Edits to a nanobody against a bacterial dehydratase

A protein surface that mixes acidic side chains with nonpolar ones poses an awkward chemical problem: a binder must cover the nonpolar groups without stripping the charges of water and leaving them unpaired. The site studied here was such a surface, formed by helices, loops and strand residues of a putative bacterial pterin-4-alpha-carbinolamine dehydratase, or possibly one domain of it. No binder was made or assayed, and all structures and binding effects are predictions.

Target sequence: MELSEKKCISCEGAGSALADEEVEAMLMQIPGWEVSGIRIERTFRLSNFVEAMKLANQIAEIAEQENHHPDLHISWGKVRVELSTHSVGGLSENDFIVAAKINKIWDREEHEQAI

Starting nanobody (VHH): EVQLQESGGGLVQAGGSLRLSCAASGSDVSGDNMGWYRQAPGKQREVVAVILSSLRPFYVDSVKGRFTISRDNAKNTVYLQMNSLKPEDTAVYYCNVRLKAQGGKHEWGKGTLVTVSS

Co-folded model of the target and the binder:
């Protein structure tokens, strides 16, 4: 099952953060994301501030649907997205599920623009 | 620039075996994670197996016990041994590398068709 098709679950019963090699394997499924400390992050570049806000709002919809919320850093032509799971002090599968859903939106729009 | 070339696809009867190869050129990828993906007609591309630069493999459940991913860093090549093939394994198989030195950029091969007949 694709990460983008999974649903986030509560981490209170799951225990601990993903091991480093598990994180590396999951990164294979989310192109453009990097590990930064106990987080994964990706910076999206856009043509202007309005387009940055449009992406940020699409990400907000995903976050509310999954009840798992990133930190967003928005500036002119740029959105930096950071994901982590505070309850485990690191990364969980939920972080990668949300990242994959964000990539799916981004890739669909990029494909449409290329045509 | 890294280029990936798959080979080894073809037509095989159910229960048969195939070995896919993916040769990388343009630079040494021994420090990068690599994988095999597949896309059946009308479906999204899905991961099949990943092999880390540490040589640790990961598999999706549907292929565990039947497929083995490996790599030969001296040949800059990753392999997928596919045993006990089923008709549902029919797909175009793609090789992929995540290039650490290029910010985690993914490069894809052109794919090799595997057809499993009943």
């Amino acid at each position: 099952m694709e990460l983008s098709e999974k649903k986030c679950i509560s981490c209170e019963g799951a225990g601990s953060a993903l091991a480093d090699e598990e994180v590396e394997a999951m990164l294979m499924q989310i192109p453009g994301w990097e590990v930064s400390g106990i987080r994964i992050e990706r910076t999206f570049r856009l043509s202007n501030f309005v387009e940055a806000m449009k992406l940020a709002n699409q990400i907000a919809e995903i976050a509310e649907q999954e009840n798992h919320h990133p930190d967003l850093h928005i500036s002119w032509g740029k959105v930096r997205v950071e994901l982590s799971t505070h309850s485990v002090g690191g990364l969980s599968e939920n972080d990668f599920i949300v990242a994959a859903k964000i990539n799916k939106i981004w890739d669909r729009e990029e494909h449409e623009q290329a045509i | 620039e890294v280029q990936l070339q798959e080979s080894g696809g073809g037509l095989v009867q159910a229960g048969g075996s195939l070995r896919l190869s993916c040769a990388a050129s343009g630079s040494d990828v021994s420090g990068d994670n690599m994988g095999w993906y597949r896309q059946a007609p009308g479906k999204q591309r899905e991961v099949v197996a990943v092999i880390l630069s540490s040589l640790r493999p990961f598999y999706v459940d549907s292929v565990k016990g039947r497929f083995t991913i490996s790599r030969d860093n001296a040949k800059n090549t990753v392999y997928l041994q596919m045993n006990s093939l089923k008709p549902e394994d029919t797909a175009v198989y793609y090789c992929n590398v995540r290039l650490k030195a290029q910010g985690g950029k993914h490069e894809w091969g052109k794919g090799t068709l595997v057809t499993v007949s009943s």

Residues are numbered sequentially along each chain, without an antibody numbering scheme. Every edit was made in the binder, and each mutant was built from and compared with the running best, initially the starting design.

Mutant 1. In the event of R to S at position 56, affinity was predicted to fall sharply. In the binder's CDR2 loop, R56 had formed a salt bridge with the target's E21, and the mutant could not be placed reliably on the target. Serine is short and uncharged, so the loss of that ion pair was the likely cause.

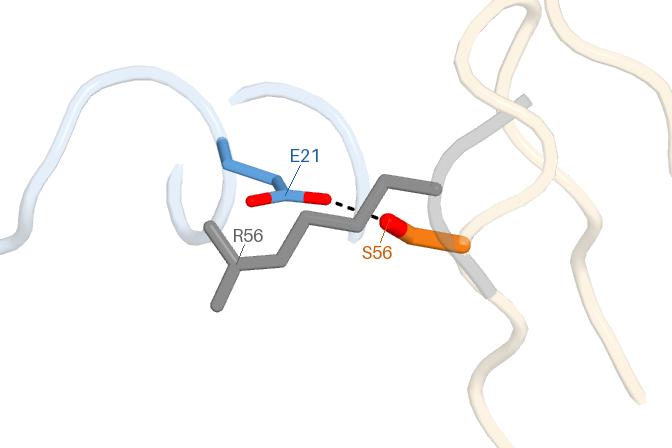
R to S at position 56 near the target's E21, with the old side chain gray, the new one orange and target residues blue. The close-ups each come from a single predicted structure, whose polar contacts are dashed; the text counts only contacts that most of the models share.

Mutant 2. For the variant with R to Y at position 98, the modelled interface bound far worse. R98, in CDR3, had rested against the target's L27 and M28 while hydrogen bonding to the backbone of its W33. No dependable binding mode emerged with tyrosine, whose rigid ring presumably could not follow the path of arginine's flexible chain.

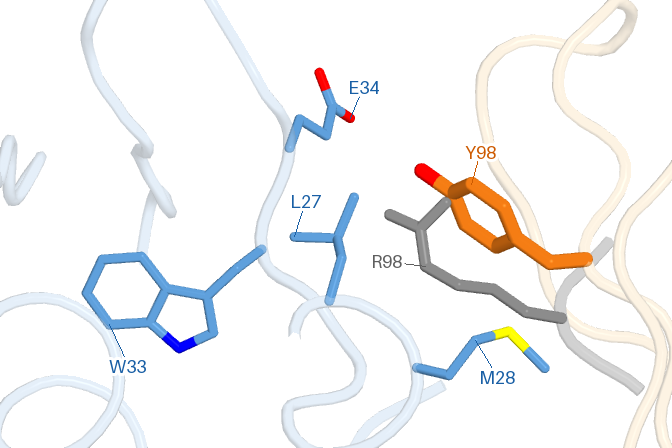
R to Y at position 98, with the target's L27, M28, W33 and E34.

Mutant 3. With V to L at position 29 and R to S at position 56, computed binding came out much weaker than for the running best. The binder's V29, in CDR1, had made no consistent contact, and the mutant's placement was uncertain. The serine edit had done as much alone, so the leucine evidently offered no rescue.

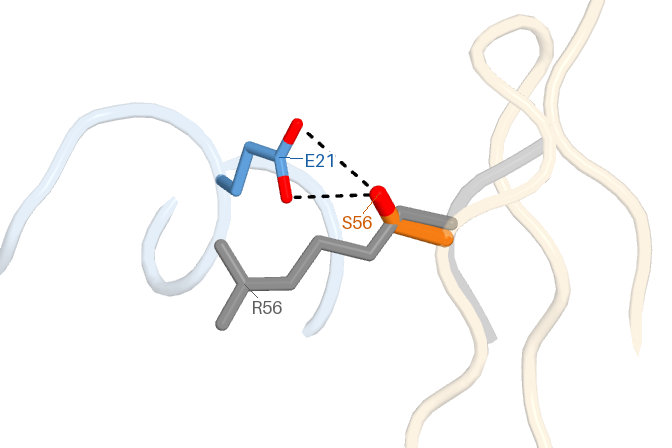
R to S at position 56, with the target's E21.

Mutant 4. Introducing L to V at position 52 gave a large decline in predicted binding. L52, in CDR2, had lain against the target's E21 and E24, and the valine mutant found no convincing orientation. Glutamate has a nonpolar stem beneath its charge, which the shorter valine may have been unable to reach.

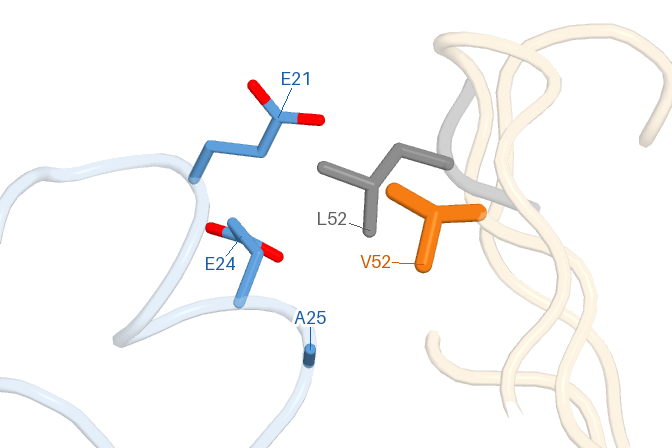
L to V at position 52, with the target's E21, E24 and A25.

Mutant 5. In the event of H to R at position 106, expected affinity dropped steeply. The ring of H106, in CDR3, had sat against the target's M28 and P31. Arginine yielded no reliable complex, perhaps because a long, charged side chain was a poor partner for that nonpolar pair.

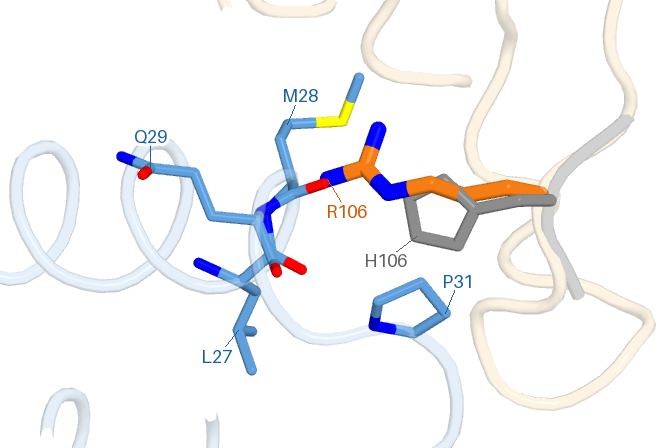
H to R at position 106, laid onto the earlier design's pose, with the target's L27, M28, Q29 and P31.

Mutant 6. For the variant with G to Y at position 103, the interface was predicted to bind no differently. Glycine at this CDR3 position had only grazed the target's E34, and tyrosine did the same. There appeared to be room for bulk but no benefit from it, and the edit was not kept.

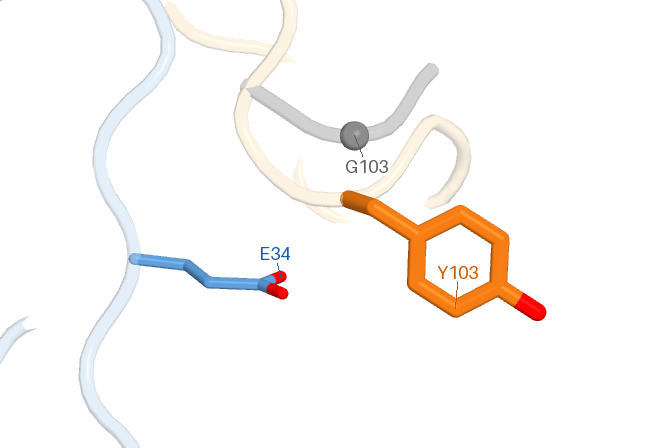
G to Y at position 103, with the target's E34.

Mutant 7. With V to L at position 29 and N to D at position 33, modelled binding came out about equal to the running best. Position 29 still made no lasting contact. Its CDR1 neighbour N33 had hydrogen bonded to the target's E24; aspartate set a like charge there instead, while keeping contact with the target's M28. The binder's R98 lost its backbone hydrogen bond, but its K100 gained a salt bridge to E24, which may have offset these costs. Neither edit was retained.

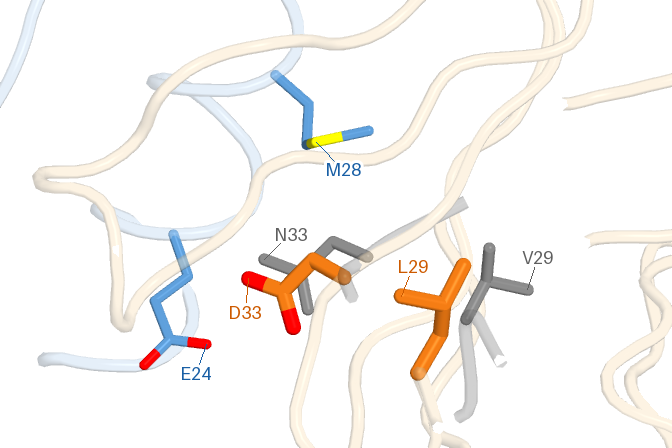
N to D at position 33 and V to L at position 29, with the target's E24 and M28.

Mutant 8. Introducing F to V at position 58 brought a steep decline in computed binding. F58, in CDR2, had covered the target's A25, and valine left the complex poorly defined. Alanine protrudes very little from a helix, so a large side chain was probably needed to meet it.

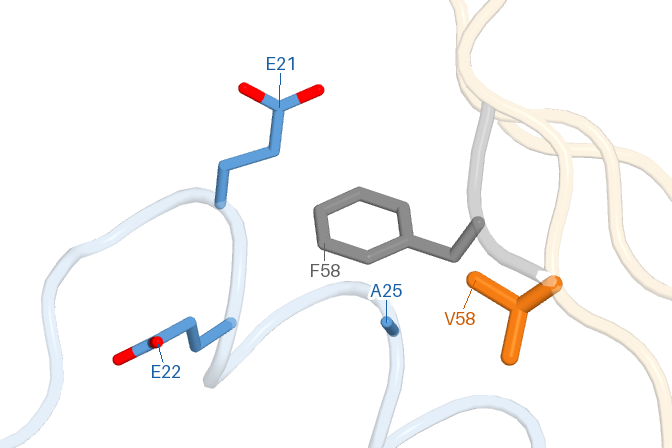
F to V at position 58, with the target's E21, E22 and A25.

Mutant 9. In the event of L to S at position 52, predicted affinity decreased greatly. No trustworthy arrangement replaced the one in which leucine met the target's E21 and E24. Polar serine fared like nonpolar valine, suggesting that their shared lack of length was the difficulty.

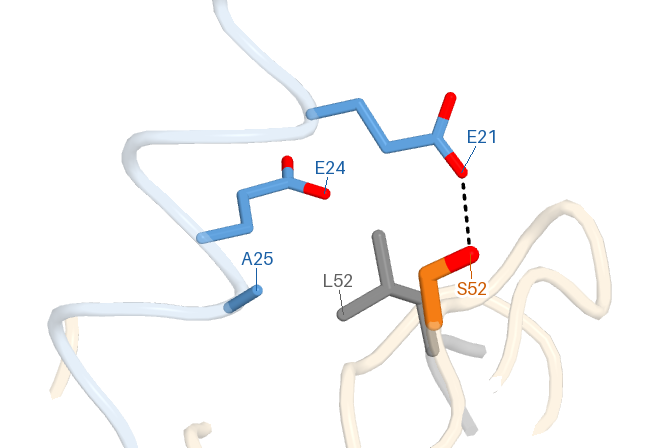
L to S at position 52, with the target's E21, E24 and A25.

Mutant 10. For the variant with F to S at position 58, the computed interface bound much worse. With the ring that had covered the target's A25 removed, the binder again had no clear placement. Both small substitutes thus pointed to a need for a broad contact surface.

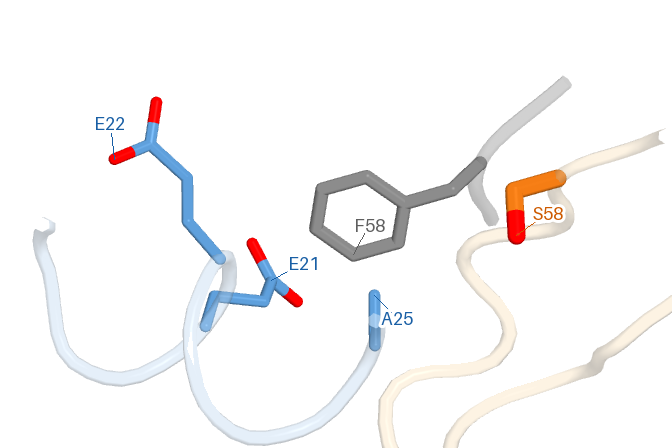
F to S at position 58, with the target's E21, E22 and A25.

Mutant 11. With G to R at position 103 and H to F at position 106, predicted binding came out far stronger than for the running best. Where glycine had hardly reached the target's E34, R103 lay along it and formed a salt bridge. F106 kept histidine's contacts with the target's M28 and P31, using a less polar ring. The binder's V50 and F58 also gained contact with the target's A25 and E22, respectively. Either edit, or both, could have produced the gain, and the double mutant became the running best.

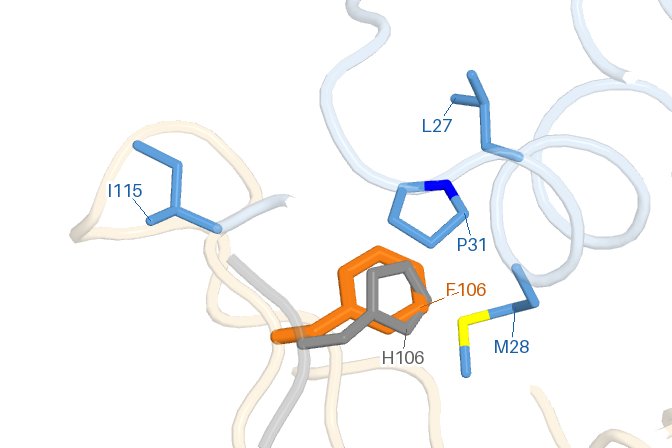
H to F at position 106, with the target's L27, M28, P31 and I115.

Mutant 12. Introducing F to L at position 106 produced a large decline in modelled binding. Leucine still touched the target's P31 but lost M28, and the binder's R103 no longer lay snugly along the target's E34. Nonpolar character alone seemed insufficient; a flat ring probably spanned the methionine and proline better.

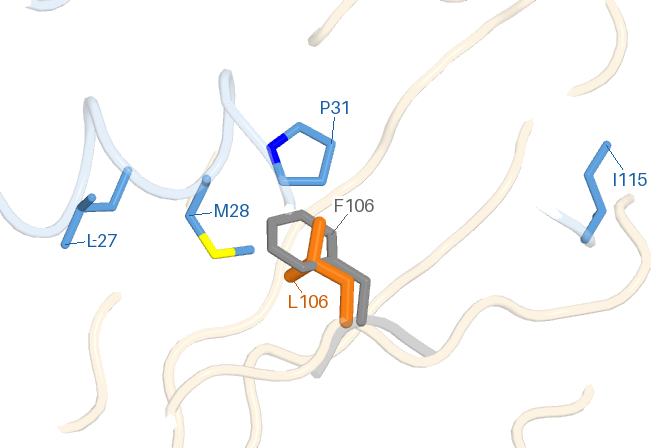
F to L at position 106, with the target's L27, M28, P31 and I115.

Mutant 13. In the event of R to Y at position 103 and F to R at position 106, affinity was expected to fall heavily. The edits removed both the charge that paired with the target's E34 and the ring against its M28 and P31. No credible complex was obtained, and this mutant could not divide the loss between them.

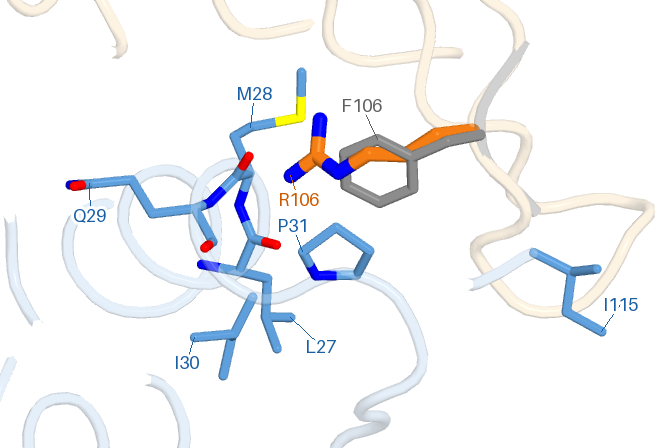
F to R at position 106, laid onto the earlier design's pose, with target residues including M28 and P31.

Mutant 14. For the variant with F to R at position 106 alone, the predicted interface bound far worse. Even with R103 present, the binder had no settled placement. Arginine had now been poorly tolerated in place of both histidine and phenylalanine, consistent with a preference for a ring at the target's M28 and P31.

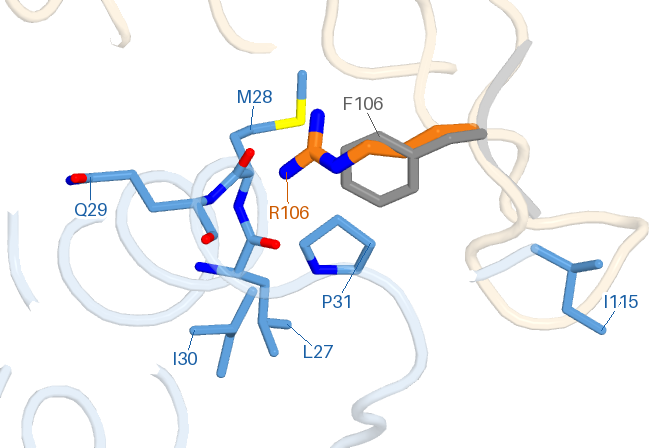
F to R at position 106, laid onto the earlier design's pose, with the target's L27 through P31 and I115.

Mutant 15. With V to Y at position 50, computed binding came out stronger than for the running best. V50, in CDR2, had touched the target's A25 and M28. Tyrosine kept these contacts, extended to the target's Q29, and hydrogen bonded to Q29 and the A25 backbone, so its ring and hydroxyl probably both helped. Elsewhere, the binder's Q44 gained a hydrogen bond to the target's K104 backbone and its R56 a salt bridge to the target's E22, while some packing was lost, including that of L52 on the target's E24. The edit was carried forward.

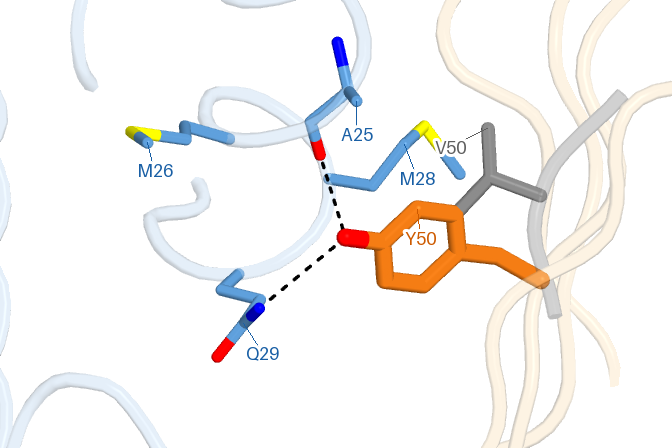
V to Y at position 50, with the target's A25, M26, M28 and Q29.

Mutant 16. Introducing N to V at position 96 gave an improvement in predicted binding. At this position at the base of CDR3, both residues only brushed the target's M28, so direct contacts did not explain the gain. The binder's F58 shifted from the target's Q29 back to A25, and R98 regained its hydrogen bond to the target's W33 backbone, although R56 lost its salt bridge to E22. Valine favors strand conformations and may have steadied the loop. This mutant became the running best.

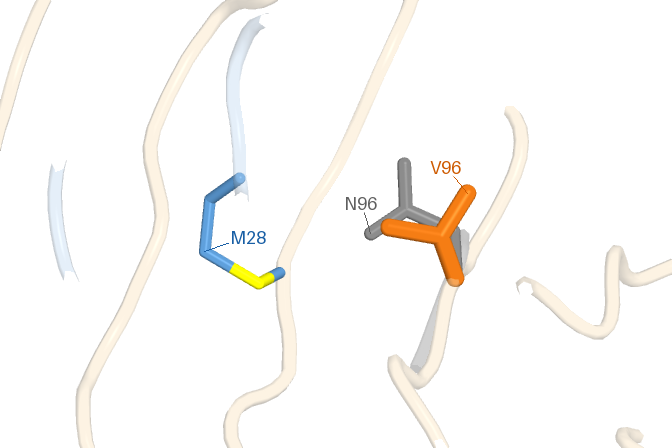
N to V at position 96, with the target's M28.

Mutant 17. In the event of S to A at position 54, modelled affinity stayed essentially put. S54, in CDR2, had hydrogen bonded to the target's E21, which alanine scarcely reached. That bond apparently added little, perhaps because the binder's R56 already paired with the same glutamate. Serine was retained.

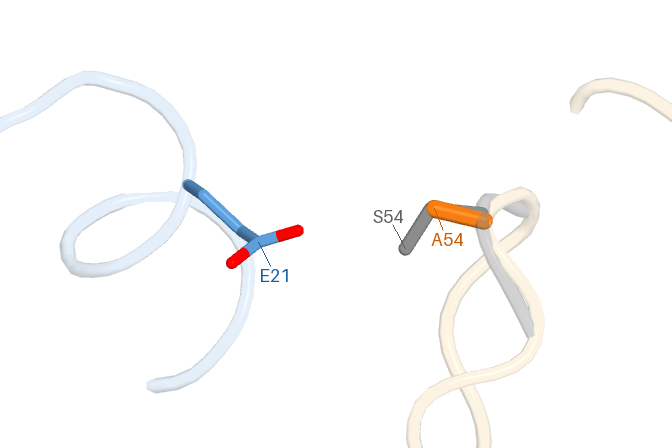
S to A at position 54, with the target's E21.

Mutant 18. For the variant with R to L at position 98 and R to K at position 103, the interface was predicted to bind worse. Leucine preserved contact with the target's L27 and M28 but could not hydrogen bond to its W33 backbone. Lysine, though still positive, only skimmed the target's W33, E34 and V35 and formed no salt bridge. The binder's N33 also lost its hydrogen bond to the target's E24, and R56 switched from the target's E21 to E22. The cost could not be assigned to either edit, and neither was kept.

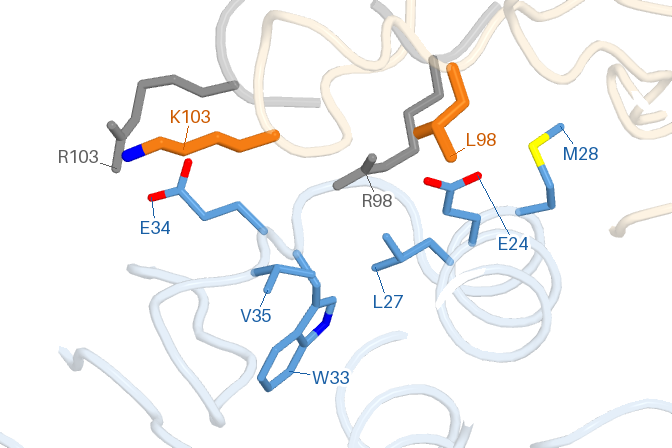
R to L at position 98 and R to K at position 103, with target residues including L27, M28, W33 and E34.

The overall best was mutant 16, which carried V to Y at position 50, N to V at position 96, G to R at position 103 and H to F at position 106. Its interface was modelled with confidence, and it was predicted to bind far better than the starting design.

Final nanobody: EVQLQESGGGLVQAGGSLRLSCAASGSDVSGDNMGWYRQAPGKQREVVAYILSSLRPFYVDSVKGRFTISRDNAKNTVYLQMNSLKPEDTAVYYCVVRLKAQRGKFEWGKGTLVTVSS

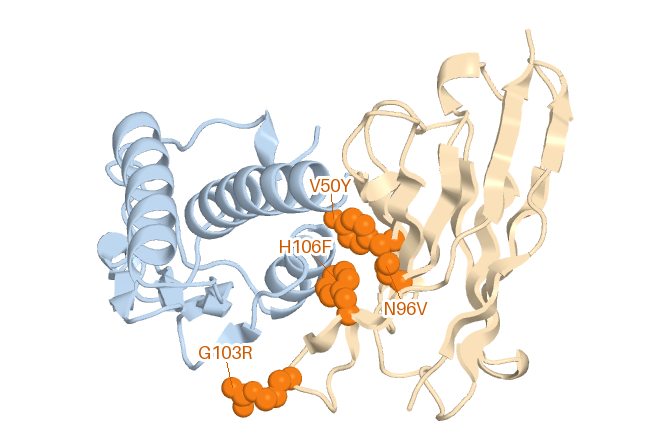
The final complex, with the target pale blue, the binder pale orange and side chains that differ from the start as orange spheres.

The predictions favored a binder that covered the target's A25, M28 and P31 with rings and met the flanking glutamates with long, positive side chains. In the binder, this meant phenylalanine at 106 against M28 and P31, phenylalanine at 58 over A25, and tyrosine at 50, which added hydrogen bonding around A25 and Q29. Leucine at 52 supplied nonpolar reach toward E21, and valine at 96 helped for reasons that remained unclear. Arginine was favored at 56 for the target's E21, at 98 for L27, M28 and the W33 backbone, and at 103 for E34, although the last was never tested in isolation.

The predictions argued against shortening binder positions 52, 56 or 58, placing tyrosine at 98, putting leucine or arginine at 106, or exchanging the arginines at 98 and 103 together for leucine and lysine. Positions 29, 33 and 54 appeared more forgiving of the edits tried.